# Reading a minibinder's interface with an SH3b protein

A tryptophan sits in a loop of the target, an SH3b domain-containing protein from Methylocystis, offering a broad aromatic ring to a 78-residue minibinder. The structures and binding changes described here are all computed, and none is confirmed by measurement.

Target sequence: MKYHLTRLCAGVAFLACASGAWAHSLVSPATVRSGPGIQWPTIARIPANVDVNVSGCYSGWGGGWCAVSWKKVKGYVQAGVLAPSGSNDVIVAPIVTIDHANLRKGPGSNWPSLAVVPSGTQIDVAYCSQGWLYGWCKVHYEGQTGFVNGLVLRRQDSPYAHTFY

Starting binder: MKLSKNYTKEEARESIEKLLEIYKKNKGITVEEAFEKVGIKNPELKRVLFEDLHLVADDGDTEGAIEHLEYMLKELDK

This is the structural model for those sequences.
């Protein structure tokens, strides 16, 4: 959830004034990327313990990615580097399976299945390709690393099958 | 494997073969380093290969990257 305080400046007719920006402190140094995911190039680094403005957070690989600005730097950082103080803690809903999913040894339906992940299971998604392997995601499930078809994944609070295609 | 009208099958093959050669000669190379050495000129081809190799190439797993690049060549020839 992101809010801007709206302040209407003082006067008999004014009820509130817009003020402030949505700010978060970094708990660790942040790699800033040009897009929401580790596949996007690094464009800057921001030191820990500074405040950054957050304009929105999106589903992405390795959790959520938030659009930030700091001085003249604009880009995306992993949500995990942002302190939760003063923010709502539901920035990015967990990713769940929406059908039984084969956890495969490689990214493709022709790779052997290592396990079947039941429908409705929360899964840790590390990366999804937007290349020729479009839609295949590297995931971690019960101590195993493997690949699933991203069409069976969604953010729990989203009606869409895969919000970061 | 979906090819784009912005590059040919032969351009894709050549880029994969160059990456394969780089990985074979450079144990432990990162995806970023490999792409710097190859110098793929077509930006769309560079992007799709970069996305896929990042999916499959673990840090230090040069043999895994080689295996997948060889798989891509087989798929391209189908």
């Amino acid at each position: 959830m992101k809010y801007h305080l709206t302040r209407l400046c003082a006067g008999v007719a004014f009820l509130a004034c817009a003020s402030g920006a949505w700010a978060h402190s970094l708990v660790s140094p942040a790699t800033v990327r040009s897009g929401p995911g580790i596949q996007w190039p690094t464009i800057a680094r921001i030191p820990a313990n500074v405040d950054v403005n957050v304009s929105g957070c999106y589903s992405g690989w390795g959790g959520g990615w938030c659009a930030v600005s700091w001085k003249k730097v604009k880009g995306y950082v992993q949500a995990g580097v942002l302190a939760p103080s003063g923010s709502n803690d539901v920035i990015v809903a967990p990713i769940v399976t929406i059908d039984h999913a084969n956890l495969r040894k490689g990214p493709g339906s022709n790779w052997p299945s290592l396990a079947v992940v039941p429908s409705g299971t929360q899964i840790d998604v590390a990366y999804c390709s937007q290349g020729w392997l479009y839609g295949w995601c590297k995931v971690h499930y019960e101590g195993q690393t493997g690949f699933v078809n991203g069409l069976v994944l969604r953010r729990q609070d989203s009606p869409y099958a895969h919000t970061f295609y | 494997m979906k090819l784009s009208k912005n590059y040919t099958k032969e351009e894709a093959r050549e880029s994969i073969e160059k990456l394969l050669e780089i990985y074979k000669k450079n144990k432990g190379i990162t995806v970023e380093e490999a792409f710097e050495k190859v110098g793929i000129k077509n930006p769309e081809l560079k992007r799709v290969l970069f996305e896929d190799l990042h999916l499959v190439a673990d840090d230090g797993d040069t043999e895994g990257a080689i295996e997948h690049l060889e798989y891509m060549l087989k798929e391209l020839d189908k």

That tryptophan is the target's W132. Beside it runs a strand that includes Y127 and S129, and the binder's helix 3 lies across both features. Each variant mutates the reference, the best binder so far, and replaces it only if predicted to do better.

## R47→L and D52→H

Problem: Would R47→L and D52→H, both in helix 3, likely compromise the binder's hold?

Solution: Yes, likely severely. Binder R47 only grazes target Q130, but D52 hydrogen-bonds to target S129 and the backbone of W132 and L133. The variant has no reliable placement. Histidine probably cannot reproduce those bonds, though the two mutations are not separated.

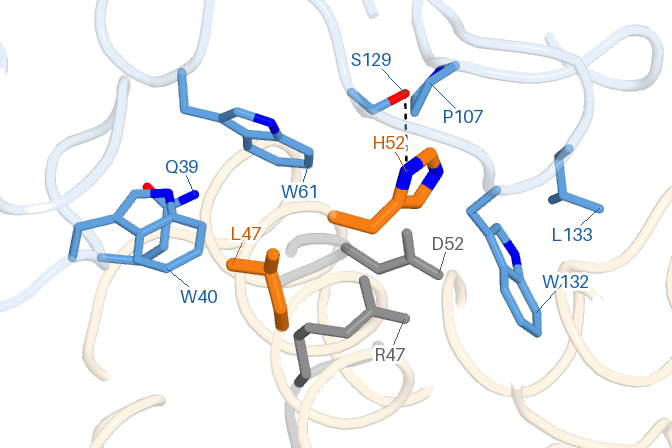
D52→H and R47→L near target S129, W132 and L133, with old side chains gray, new ones orange and target residues blue. In every panel, a dashed line is a polar contact in that particular model; the text follows the consensus of the predictions, so the two can differ.

## L49→Y and D52→P

Problem: Were the binder to carry L49→Y and D52→P, how would it fare?

Solution: Likely far worse than the reference. Binder L49 rests against target W132, and tyrosine is bulkier and more polar. Proline lacks D52's carboxylate and tends to break helices. Either could explain why no convincing complex emerges.

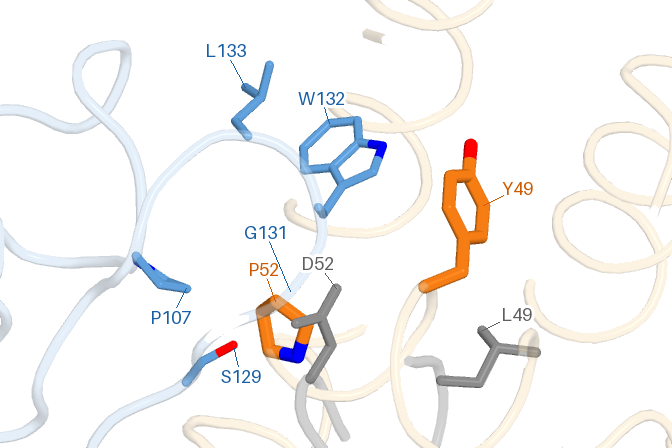
D52→P and L49→Y beside target S129, G131, W132 and L133.

## L55→V

Problem: How does L55→V, in helix 3, alter the interaction?

Solution: The predicted interaction is diminished. Binder L55 nestles among target P107, Y127, S129, L133, W136, C137, K138 and F147. Valine's contacts cannot be modelled with confidence, but its shorter, β-branched side chain plausibly underfills this pocket and suits the helix less well.

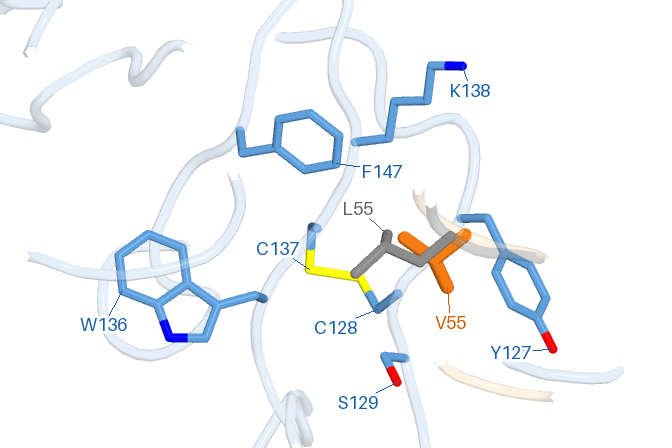
L55→V among target Y127, W136, K138 and F147.

## M1→F

Problem: After M1→F, at the binder's N-terminus, does binding go down?

Solution: No, it is predicted to stay about level, and the reference stands. Phenylalanine touches target W132 as methionine does, while binder E51 loses a backbone hydrogen bond to target Y127. The terminal loop seems to accept either hydrophobic side chain.

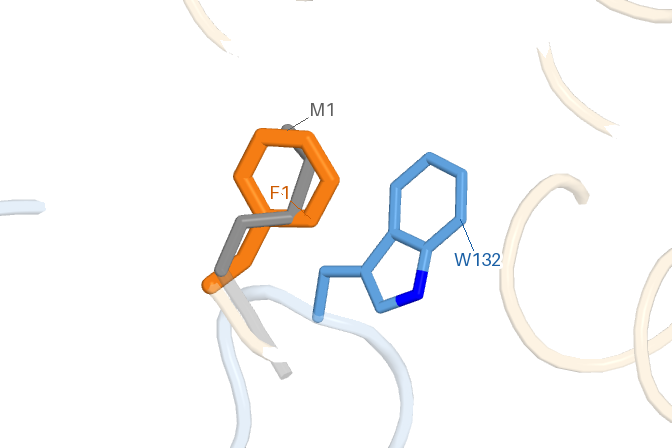
M1→F next to target W132.

## Y7→M and L55→H

Problem: Any binding benefit from Y7→M, in the N-terminal loop, with L55→H?

Solution: None; the pair is a large predicted liability. Binder Y7 touches and hydrogen-bonds to target W132, and methionine lacks its hydroxyl. Histidine offers a polar ring to L55's largely hydrophobic pocket. With the docking uncertain, both remain suspects.

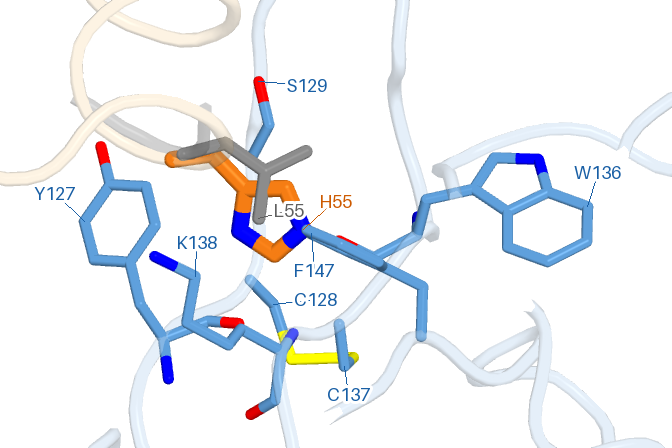
L55→H near target Y127, W136 and F147, with the variant laid onto the earlier design's pose.

## I16→F and E51→K

Problem: Would I16→F in helix 1 and E51→K in helix 3 likely loosen the hold?

Solution: Yes, it would probably loosen. Binder I16 contacts target W132, while E51 hydrogen-bonds to target Y127 and the Q130 backbone. Lysine's side chain cannot accept hydrogen bonds, and phenylalanine adds bulk, but no dependable structure shows which matters.

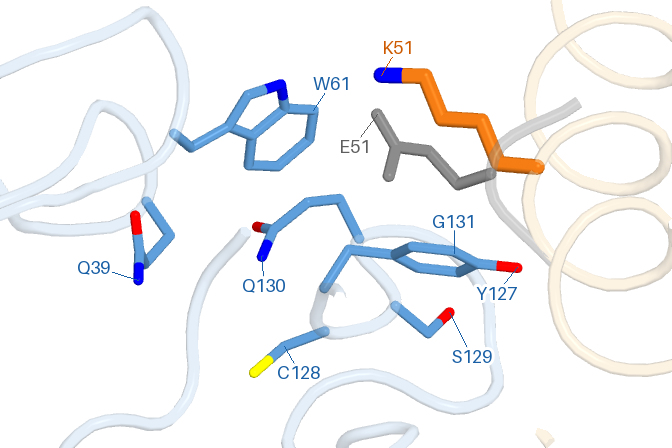
E51→K near target Y127, S129 and Q130.

## H54→L and L55→W

Problem: With H54→L and L55→W, how would the binder compare with the reference?

Solution: It would likely be far worse. Binder H54, in helix 3, leans on target Y127, and leucine removes its ring. Tryptophan may be too large for the pocket that holds L55. The model cannot settle on a binding mode, so crowding remains an inference.

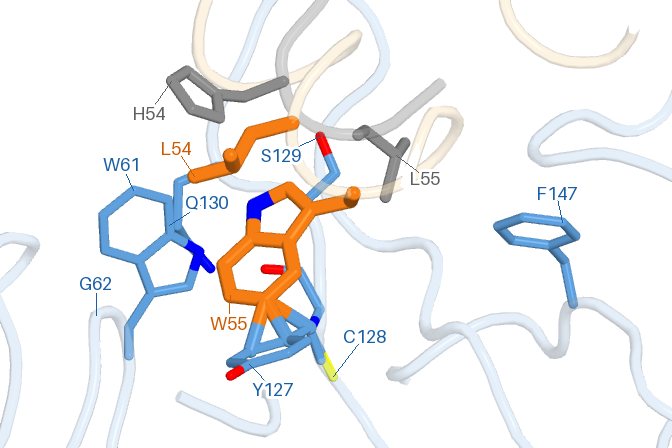
L55→W and H54→L near target Y127, S129 and F147.

## E51→D and D52→S

Problem: What do E51→D and D52→S do to the interaction?

Solution: They greatly diminish it in the prediction, leaving no trustworthy arrangement. Aspartate keeps E51's charge but may fall short of target Y127 and Q130. Serine keeps polarity but lacks the carboxylate that D52 presents to the target's W132 loop.

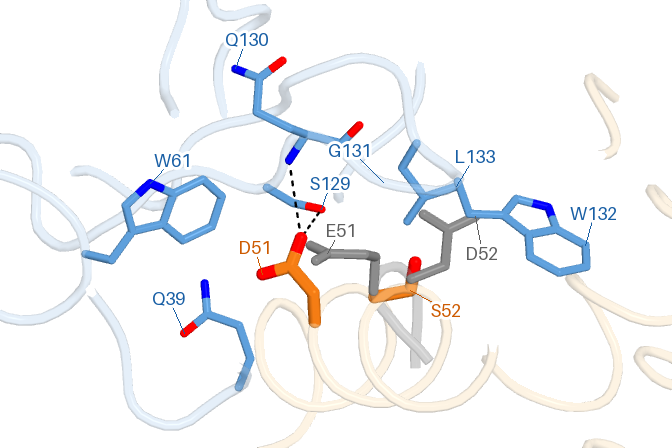
E51→D and D52→S beside target S129, Q130, W132 and L133.

## L45→F and L55→V

Problem: Does binding drop after L45→F and L55→V?

Solution: Yes, it is predicted to drop sharply, and the placement is unclear. Binder L45, in helix 3, touches target W132. Since L55→V alone costs less, phenylalanine seems to add a penalty here, perhaps by crowding the tryptophan.

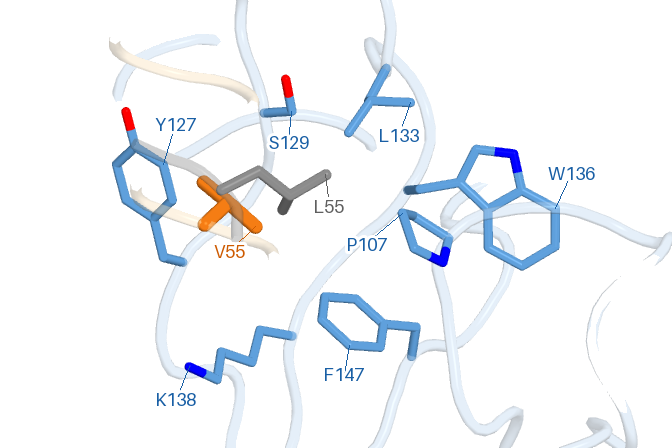
L55→V among target P107, L133, W136 and F147.

## V48→M and G64→M

Problem: Any gain from V48→M in helix 3 and G64→M in helix 4?

Solution: Yes, a predicted benefit, and this variant becomes the reference. Binder M48 keeps valine's contacts with target G131 and W132. G64 has no steady partner, whereas M64 reaches target F147. Binder E67 also meets target W111, although Y7 and I16 let go of W132. Added hydrophobic contact from helix 4 is a plausible cause, but neither methionine is tested alone.

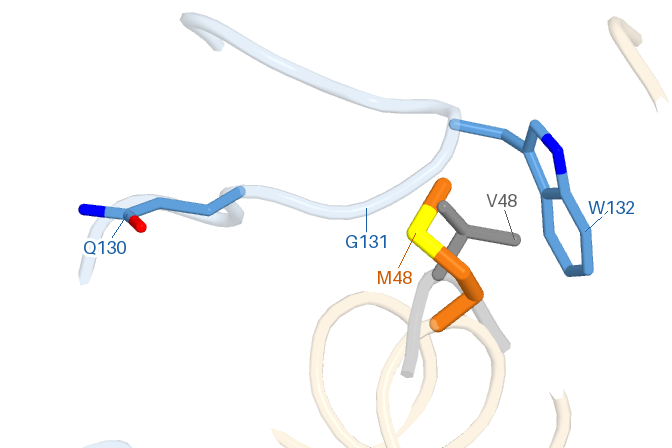
V48→M beside target Q130, G131 and W132.

## D52→S and L55→F

Problem: Would D52→S and L55→F likely compromise the hold?

Solution: Yes, likely by a wide margin, with no clear bound position. Serine probably cannot span target S129 and the neighbouring loop backbone as D52 does. Phenylalanine is hydrophobic like L55, but its flat, rigid ring may fit the pocket poorly.

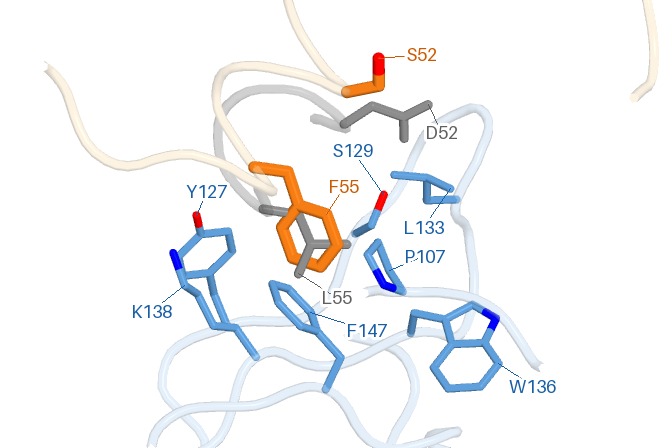
L55→F and D52→S near target S129, L133, W136 and F147.

## L49→Y

Problem: How would the binder fare with L49→Y alone?

Solution: Likely far worse than the reference. Leucine lies against target W132, while the tyrosine variant cannot be placed reliably. This mutation suffices without D52→P, suggesting that the space beside the tryptophan does not suit a larger ring with a hydroxyl.

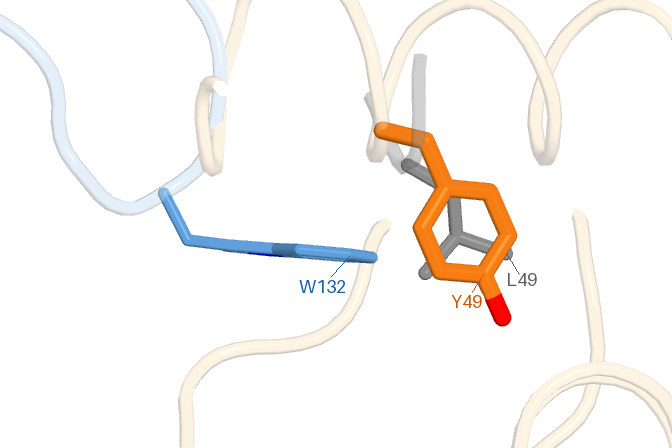
L49→Y at target W132, with the variant laid onto the earlier design's pose.

## D52→N

Problem: How does D52→N change the interaction?

Solution: The predicted interaction is greatly diminished, and the docking becomes uncertain. Asparagine is nearly aspartate's size, but it loses the charge and swaps an accepting oxygen for a donating NH2. Target S129 and the backbone of W132 and L133 appear to need the full carboxylate, which also fits the histidine, proline and serine results.

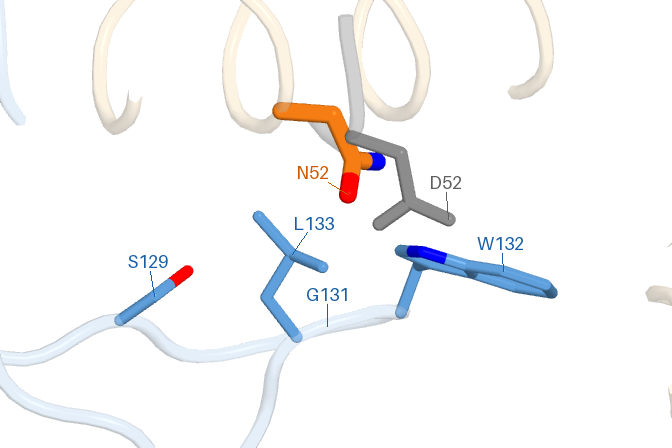
D52→N beside target S129, G131, W132 and L133.

## H54→F and D58→Y

Problem: After H54→F and D58→Y, the latter in the loop following helix 3, does binding go down?

Solution: No, it is predicted to go up, and both mutations join the reference. Binder F54 keeps histidine's contact with target Y127. D58, originally salt-bridged to target K138, by now only brushes it, whereas Y58 lies against target A126, Y127 and K138. The backbone hydrogen bond to K138 passes from binder L55 to V56. The rings probably cover these strands better, though their separate shares are unknown.

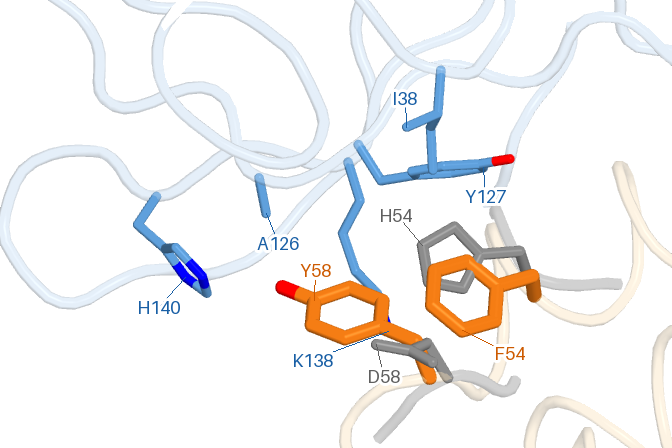
D58→Y and H54→F near target A126, Y127 and K138.

## E51→R

Problem: Any binding benefit from E51→R?

Solution: None; it is a large predicted liability. Arginine still touches target Q130 and G131 and bonds to the Q130 backbone. However, E51's hydrogen bond to target Y127 and its backbone bond to S129 disappear. New contacts from binder F54, L55 and Y58 do not compensate. Glutamate's reach and accepting oxygens both seem to matter, consistent with the lysine and aspartate variants.

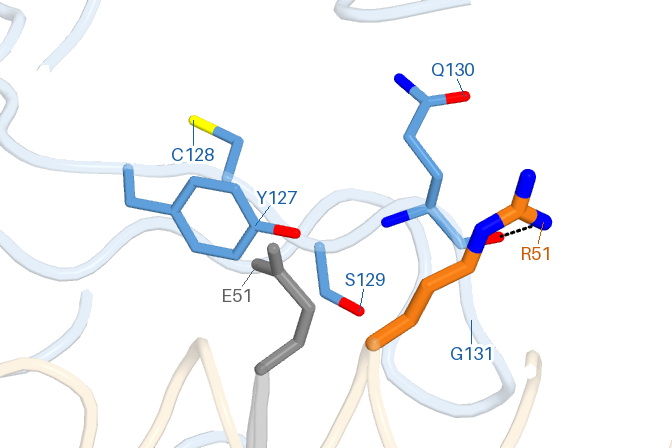
E51→R beside target Y127, S129, Q130 and G131.

## K2→R and E67→Q

Problem: Would K2→R near the N-terminus and E67→Q in helix 4 likely weaken the hold?

Solution: Unlikely; the hold probably stays about the same, and the reference is kept. Binder position 2 bonds to target W132 through its backbone, which arginine preserves. Q67 makes only faint contact with target W111 where E67 rests against it, with little apparent cost.

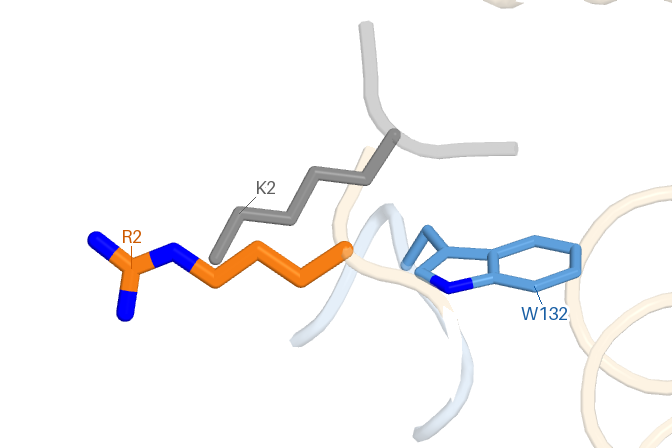
K2→R next to target W132.

## D52→S and D59→S

Problem: Were the binder to carry D52→S and D59→S, how would it do?

Solution: Likely far worse than the reference, with no credible complex. Binder D59, in the loop after helix 3, forms a salt bridge with target K138 that serine cannot make. Yet every variant lacking D52 fares poorly, so this says little about D59 itself.

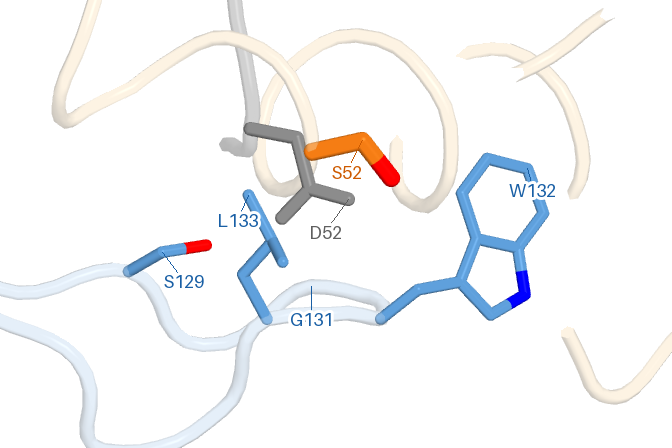
D52→S near target S129, W132 and L133, with the variant laid onto the earlier design's pose.

## H68→V

Problem: How does H68→V, in helix 4, alter the interaction?

Solution: The predicted interaction is enhanced, making this the reference. Histidine touches target L133, while valine meets P107 and W111. Binder M64 gains contact with target K105 and G106, and D59 with K138, though E67 slips from W111. A smaller, nonpolar side chain probably lets helix 4 settle against this loop.

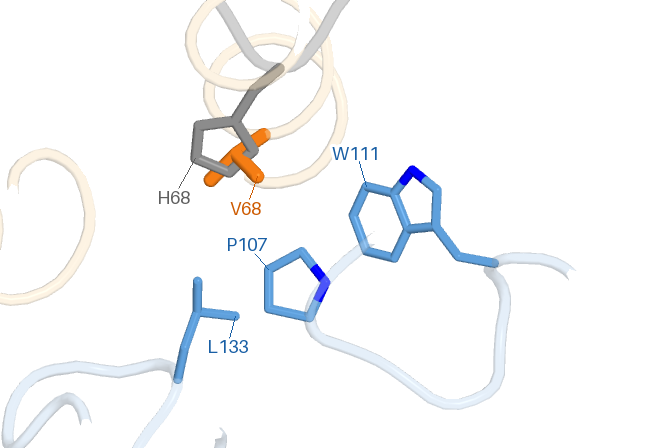
H68→V near target P107, W111 and L133.

## The resulting binder

The best design carries V48→M, H54→F, D58→Y, G64→M and H68→V. It is predicted to bind far better than the start, with a confidently modelled interface.

Final binder: MKLSKNYTKEEARESIEKLLEIYKKNKGITVEEAFEKVGIKNPELKRMLFEDLFLVAYDGDTEMAIEVLEYMLKELDK

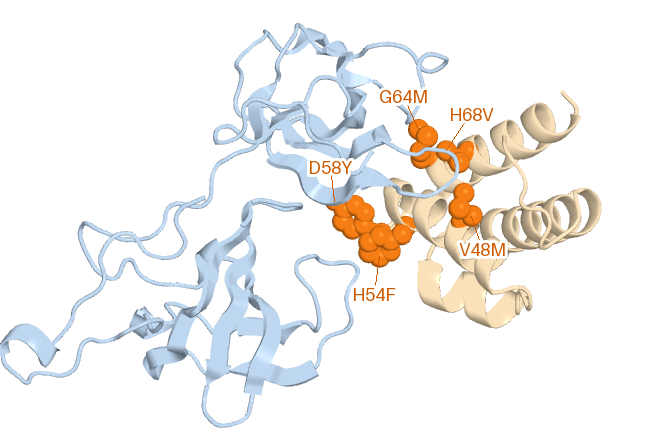
The final complex, with the target pale blue, the binder pale orange and side chains that differ from the start as orange spheres.

## What this target wants

The predictions favor keeping the core of binder helix 3: aspartate at 52 for target S129 and the W132–L133 backbone, glutamate at 51 for target Y127 and Q130, and leucine at 55 for the pocket lined by target P107, W136 and F147. Around target W132 they favor aliphatic side chains, with leucine at binder positions 45 and 49 and methionine fitting at 48. Binder positions 1 and 2 appear more forgiving.

The predicted gains come mainly at the edges. Aromatics at binder positions 54 and 58 cover the area around target Y127 and K138, while methionine at 64 and valine at 68 meet the loop carrying target P107 and W111. Of these changes, only the valine is tested alone.

The predictions argue against replacing D52, even with asparagine, putting a positive charge at 51, or shortening L55. They also disfavor tyrosine at 49 and, on evidence from paired mutations only, rings at 45 or 55.